The binder covers a largely helical surface of a DUF6664 domain-containing protein from Eubacteriales, where nonpolar and aromatic side chains lie among charged ones. All structures and binding effects here are model predictions, not experimental findings.

Target sequence: MKEPFKFQTLPERIAALFTEIHSDTAIDLLHNNDEYGQLHQRKGELTERHPFISAVLEGEGPVALSREEHKILTDYLDTATRMEDMERMQLYFRGHTGSFSYLKKIGAL

Starting binder, an 81-residue minibinder: NDKMKETIVEIFKEAIDVADSVFFASDDEIESKEETVYEIVELVVKLEENAEDGDKEIIDELIRVLGYFFLFFYLFIRRRR

Modelled complex:
């Protein structure tokens, strides 16, 4: 039996946009920021060349790492953290520019 | 209408204040801004309750822009120490 679409609260509607906004933010950075593009490529290369990364991060363990594997995992995590920092900065930036553009569009500025 | 515009300006002033506080601030200041986030949500609810059919696109775009601020806030809180 199908249930009709239920009313969504405002927080639920905003949360439903998060995946889209996050994806748009990453795409924007890929197009407009060379460092982010290099980090994206590096992150992909690390996971492709080193399957143990996924086993460690998504598995249930325990997993023993050699010194070299630990170094590689740290490099991956540093790369991912830098990308996330850039994404947060982009969201901050776009919130401000978006608010100005929106306010101007509706005649409030 | 002018009342709707005034409310929208207040919403963005508060959203910008929250974002700047989070971007530049200590954890203690972040906790004080949680009440401001609830206030922003309440203002948007009031706008929607009073909105006419012709205002739907304006409010939908408002919510989308606020989504950038709220995702920024969410990701920052998720990454706290």

The binder's first helix lies along target Y92 to I106, its second meets target L10 to R13, and its third contacts both regions. Each design adds mutations to the parent, the best binder so far, and is compared with it.

Q: What happens when the starting binder receives V44K/L71A?

A: The pair is predicted to destabilize the complex greatly, and is not kept. In helix 2, V44 rests on target L10, whereas lysine brings a positive charge near target R13. In helix 3, L71 sits among target F18, I21, H22 and L91, and the shorter alanine no longer reaches H22. Binder V45 and I63 also lose target L10, and binder D60 loses its salt bridge to target R13. Charge repulsion and thinner packing are both plausible causes.

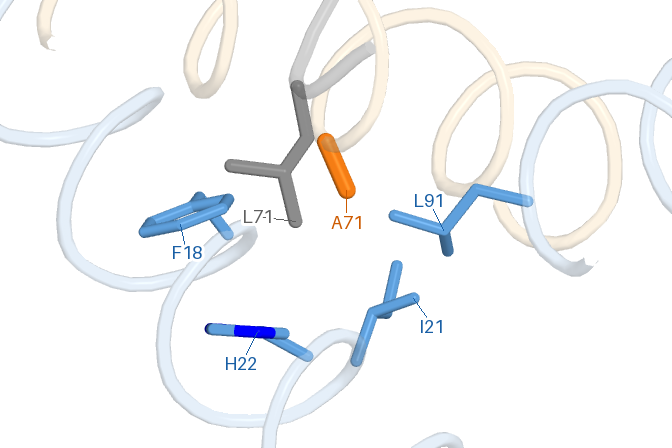
L71A beside target F18, I21, H22 and L91, with the old side chain gray, the new one orange and target residues blue. Here and below, any dashes link polar atoms that lie close in one sampled model; the text goes by what most predictions agree on, which may be fewer bonds.

Q: How does D20E/F24I fare?

A: It ranks about level with the parent, which stays. D20, in helix 1, hydrogen bonds to target Y92 and H96; the longer glutamate keeps only the bond to Y92. Loop residue F24 merely grazes target Y92, and isoleucine makes no lasting contact. The bond to H96 seems dispensable in this pairing.

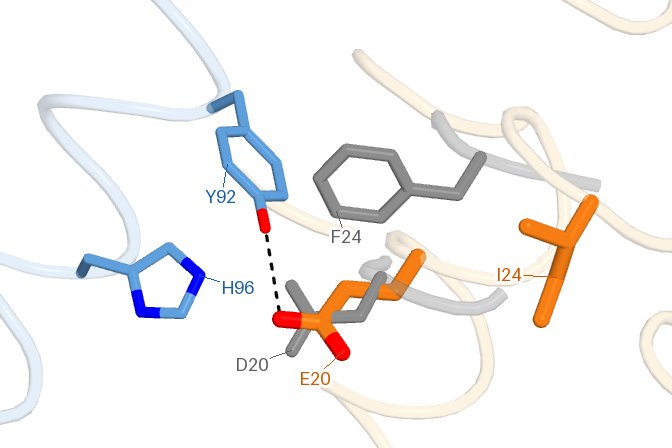
D20E/F24I with target Y92 and H96.

Q: What about E61K/Y68N, both in helix 3?

A: Predicted binding is essentially unchanged, so neither is adopted. Reversing the charge at position 61 removes a salt bridge to target K105 but preserves packing against target Y102. Y68 lies against target I21, L91 and R94, while asparagine touches only R94 and hydrogen bonds to it. That bond may offset some of the lost packing.

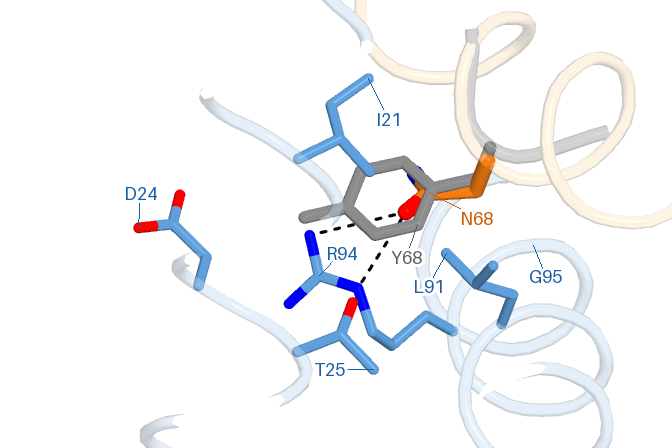
Y68N with target I21, D24, T25, L91, R94 and G95.

Q: What does D60E/L75F do?

A: The computed effect is neutral, and the parent remains. Either acid at position 60 of helix 3 pairs with target R13. Further along, L75 touches target R88, and the larger phenylalanine also reaches H22 and L91. There is apparently room for a ring, though the added contact brings no evident gain.

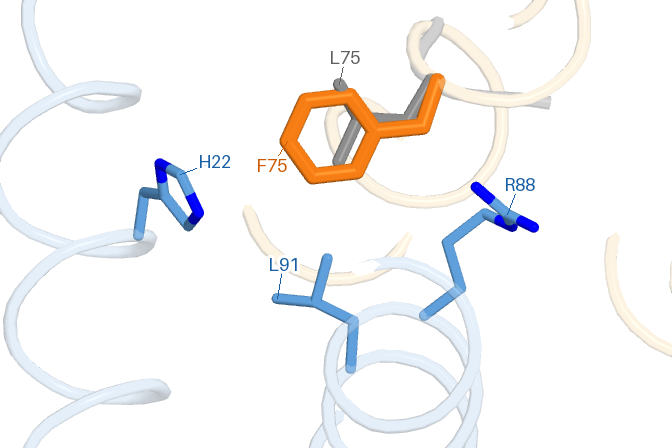
L75F with target H22, R88 and L91.

Q: And if helix 3 takes I58D/Y74E?

A: This pair is expected neither to help nor to hurt, and is set aside. Position 58 hydrogen bonds to target Y102 through its backbone, so aspartate keeps that bond while adding a salt bridge to target K105. Y74 leans on target F18, which glutamate scarcely touches. The gain and loss may cancel, or both may be small.

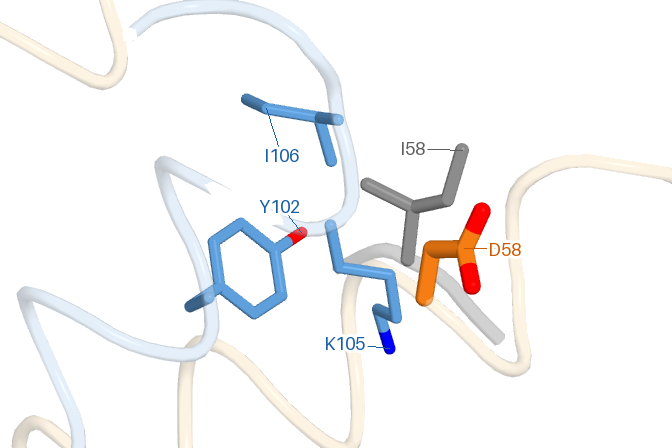
I58D with target Y102, K105 and I106.

Q: How does the complex respond to E61F/F70Y?

A: The design ranks far worse and is dropped. In the parent, binder E61 contacts target Y102 and K105, and binder F70 nestles against target I14 and F18. The mutant cannot be placed reliably on the target, so its contacts offer no explanation. A hydroxyl might be costly in the nonpolar site around position 70, but the bulky ring at 61 could also be responsible.

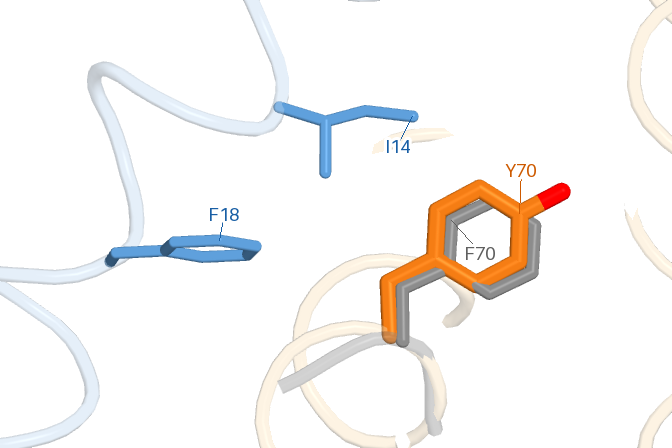
F70Y with target I14 and F18.

Q: What comes of F69H/R79K, again in helix 3?

A: These mutations are predicted to improve binding, and the design becomes the parent. F69 lies against target G95 and H96. Histidine keeps both contacts and adds hydrogen bonds to the G95 backbone and to target S99, so a polar ring seems to suit this spot. Lysine at 79 remains near the like-charged target R88, as arginine does, but gains a salt bridge to target D85. Either mutation, or both, could supply the benefit.

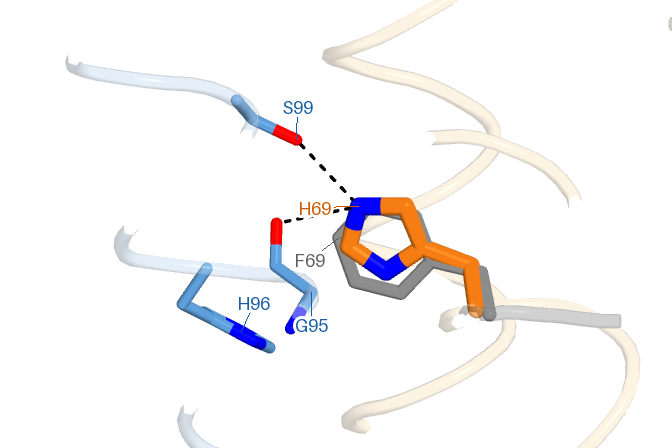
F69H with target G95, H96 and S99.

Q: With H69 and K79 in place, what does E61L/F76R do?

A: It makes little computed difference and is not retained. Leucine at 61 trades the salt bridge to target K105 for packing against that residue, and still touches target Y102. Binder I58 gains contact with target Y102, K105 and I106. Position 76, in helix 3, only brushes target R88 before and after. With both lysine and leucine tolerated at 61, its salt bridge looks optional.

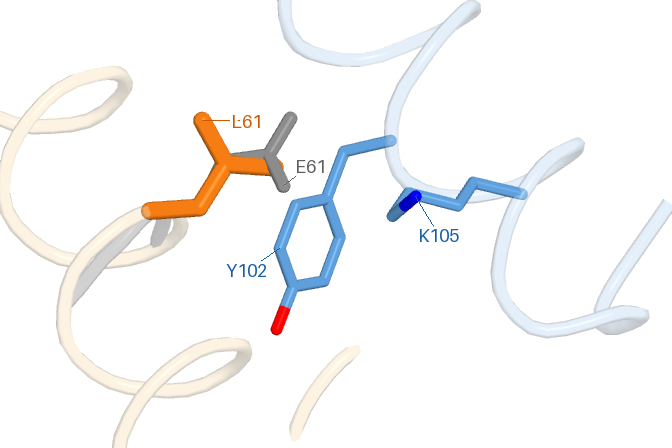
E61L with target Y102 and K105.

Q: Where does E48N/V65I rank?

A: About even with the parent, which is kept. In helix 2, neutral asparagine gives up the salt bridge from E48 to target R13. In helix 3, V65 covers target G98 and S99, and isoleucine's extra carbon extends to Y102. Binder Y68 also picks up target G95. A little more packing may balance the lost ion pair.

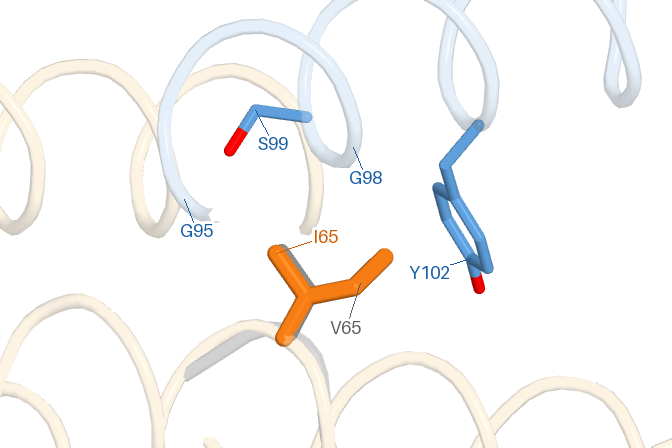
V65I with target G95, G98, S99 and Y102.

Q: What is the effect of K5R/D60S?

A: No appreciable change in binding is predicted, and the parent stands. Arginine in helix 1 keeps the hydrogen bond that K5 makes to the target I106 backbone, and also touches target A108. Serine at 60 loses the salt bridge to target R13, while binder I58 gains contact with target Y102. Here too, one bridge to R13 appears expendable.

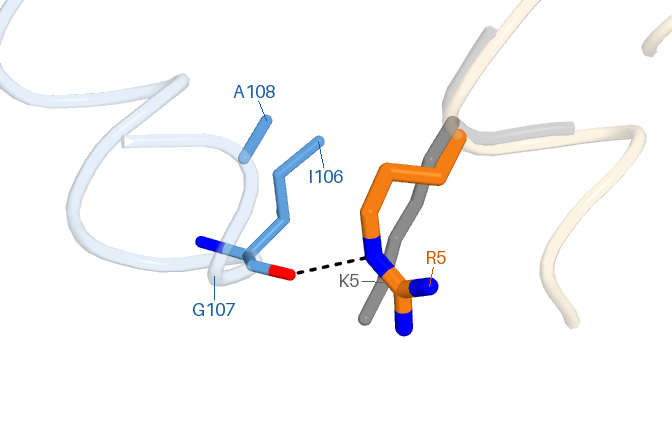
K5R with target I106, G107 and A108.

Q: What follows from F12L/G67A?

A: The combination is computed to be favorable, and both mutations pass into the new parent. In helix 1, leucine touches the same target residues as F12: S99, Y102 and L103. In helix 3, G67 hardly meets the target, whereas alanine's methyl group settles against target L17 and F18. Binder V65 gains target Y102, and binder Y68 gains target G95 and a hydrogen bond to R94, though binder K5 loses its packing on target I106. Alanine may fill a small gap and steady the helix, but its contribution cannot be separated from the leucine's.

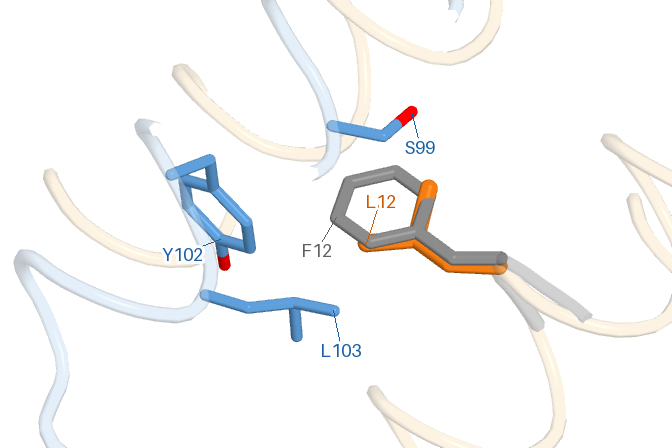
F12L with target S99, Y102 and L103.

Q: Building on that parent, what does L12R/L62S do?

A: It is predicted to impair binding severely, so L12 and L62 stay. Arginine at 12 retains target Y102 but loses S99 and L103. Serine at 62, in helix 3, still touches target Y102, with less nonpolar surface to offer. Binder I8 loses target Y102 and I106, and binder I16 loses target H96, while new contacts form with target L10, P11 and L103. Putting charged and polar groups into this hydrophobic cluster probably shifts helix 1.

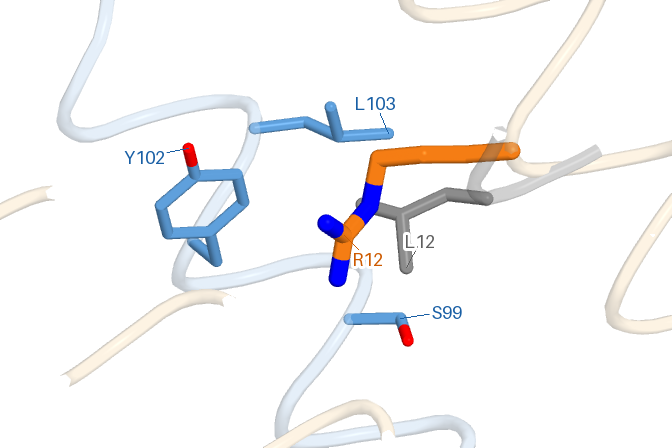
L12R with target S99, Y102 and L103.

Q: How does V45E/N50E, in helix 2, compare?

A: The ranking barely moves, and the parent is unchanged. Glutamate at 45 touches target L10 as valine does, perhaps through its methylene groups with the charge left in solvent. Position 50 has no persistent target contact in either form. Binder I58 gains target I106, without evident benefit.

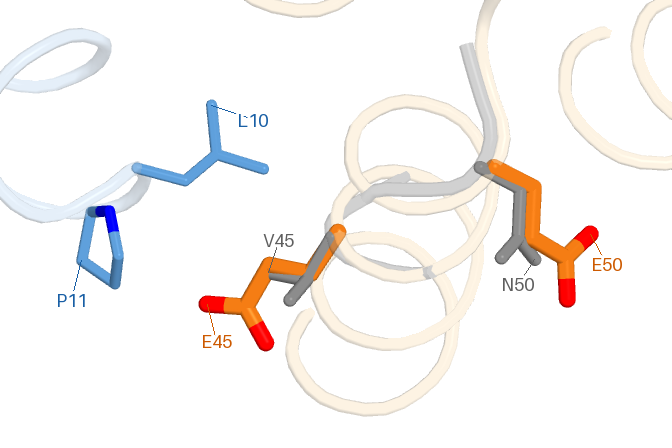
V45E/N50E with target L10 and P11.

Q: What if V45E is paired differently, as N1G/V45E?

A: Again the predicted effect is negligible, and neither is carried forward. Position 1, in the terminal loop, stays clear of the target, while E45 maintains contact with target L10. Binder I58 and Y74 pick up target I106 and F18, respectively. The two designs suggest that position 45 tolerates an acid.

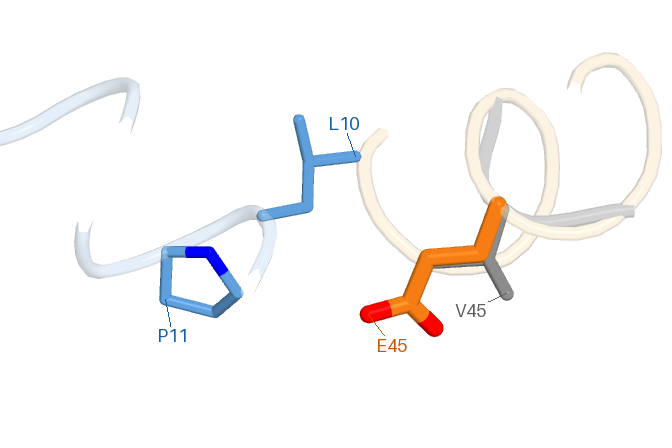
V45E with target L10 and P11.

Q: What does I16M/D28E change?

A: Computed stability stays much the same, so the parent holds. I16, in helix 1, rests on target H96, and the longer, flexible methionine also reaches target F100. Neither acid at position 28 of helix 2 engages the target. The extra reach appears to add little.

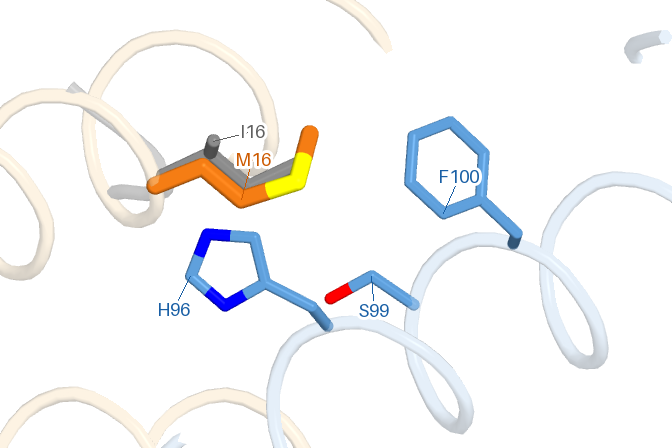
I16M with target H96, S99 and F100.

Q: And the combination I16M/V45E?

A: It ranks alongside the parent and does not replace it. Binder M16 again spans target H96 and F100, and binder E45 still touches target L10. Both seem to be acceptable alternatives, with no sign of reinforcing each other.

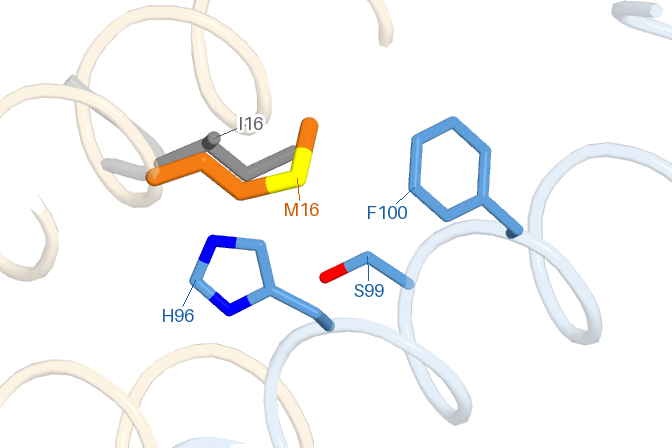
I16M with target H96, S99 and F100.

The best design overall carries F12L/G67A/F69H/R79K. It ranks far better than the starting binder, and its interface is predicted with confidence.

Final sequence: NDKMKETIVEILKEAIDVADSVFFASDDEIESKEETVYEIVELVVKLEENAEDGDKEIIDELIRVLAYHFLFFYLFIRKRR

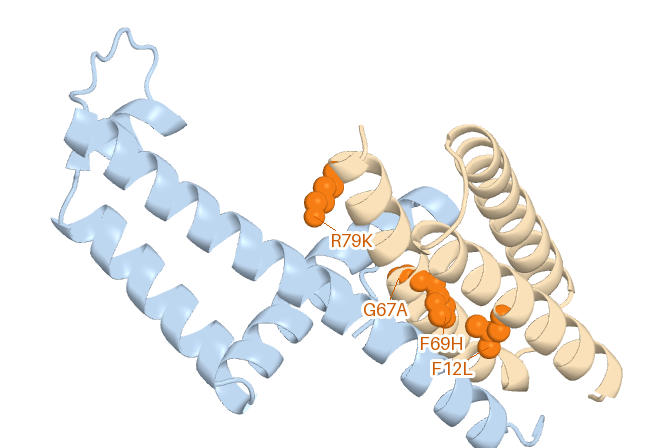
The final complex, with the target pale blue, the binder pale orange and side chains that differ from the start as orange spheres.

What does this target want from a binder? The predictions favor nonpolar side chains on its hydrophobic patches: binder I8, L12 and L62 around target Y102, binder V44 on target L10, and binder A67, F70 and L71 around target F18. They also favor polar partners where these can pair up: binder H69 with target G95 and S99, and binder K79 with target D85. The four retained mutations arrive in pairs, so their individual worth is unknown.

Binder positions 16, 45, 60, 61 and 75 accept the alternatives seen in the neutral designs, and neither an extra contact nor the loss of one salt bridge to target R13 or K105 reliably changes the ranking. The combinations to avoid, according to the predictions, are a positive charge at 44 with a shortened side chain at 71, phenylalanine at 61 with tyrosine at 70, and charged or polar replacements for both leucines at 12 and 62.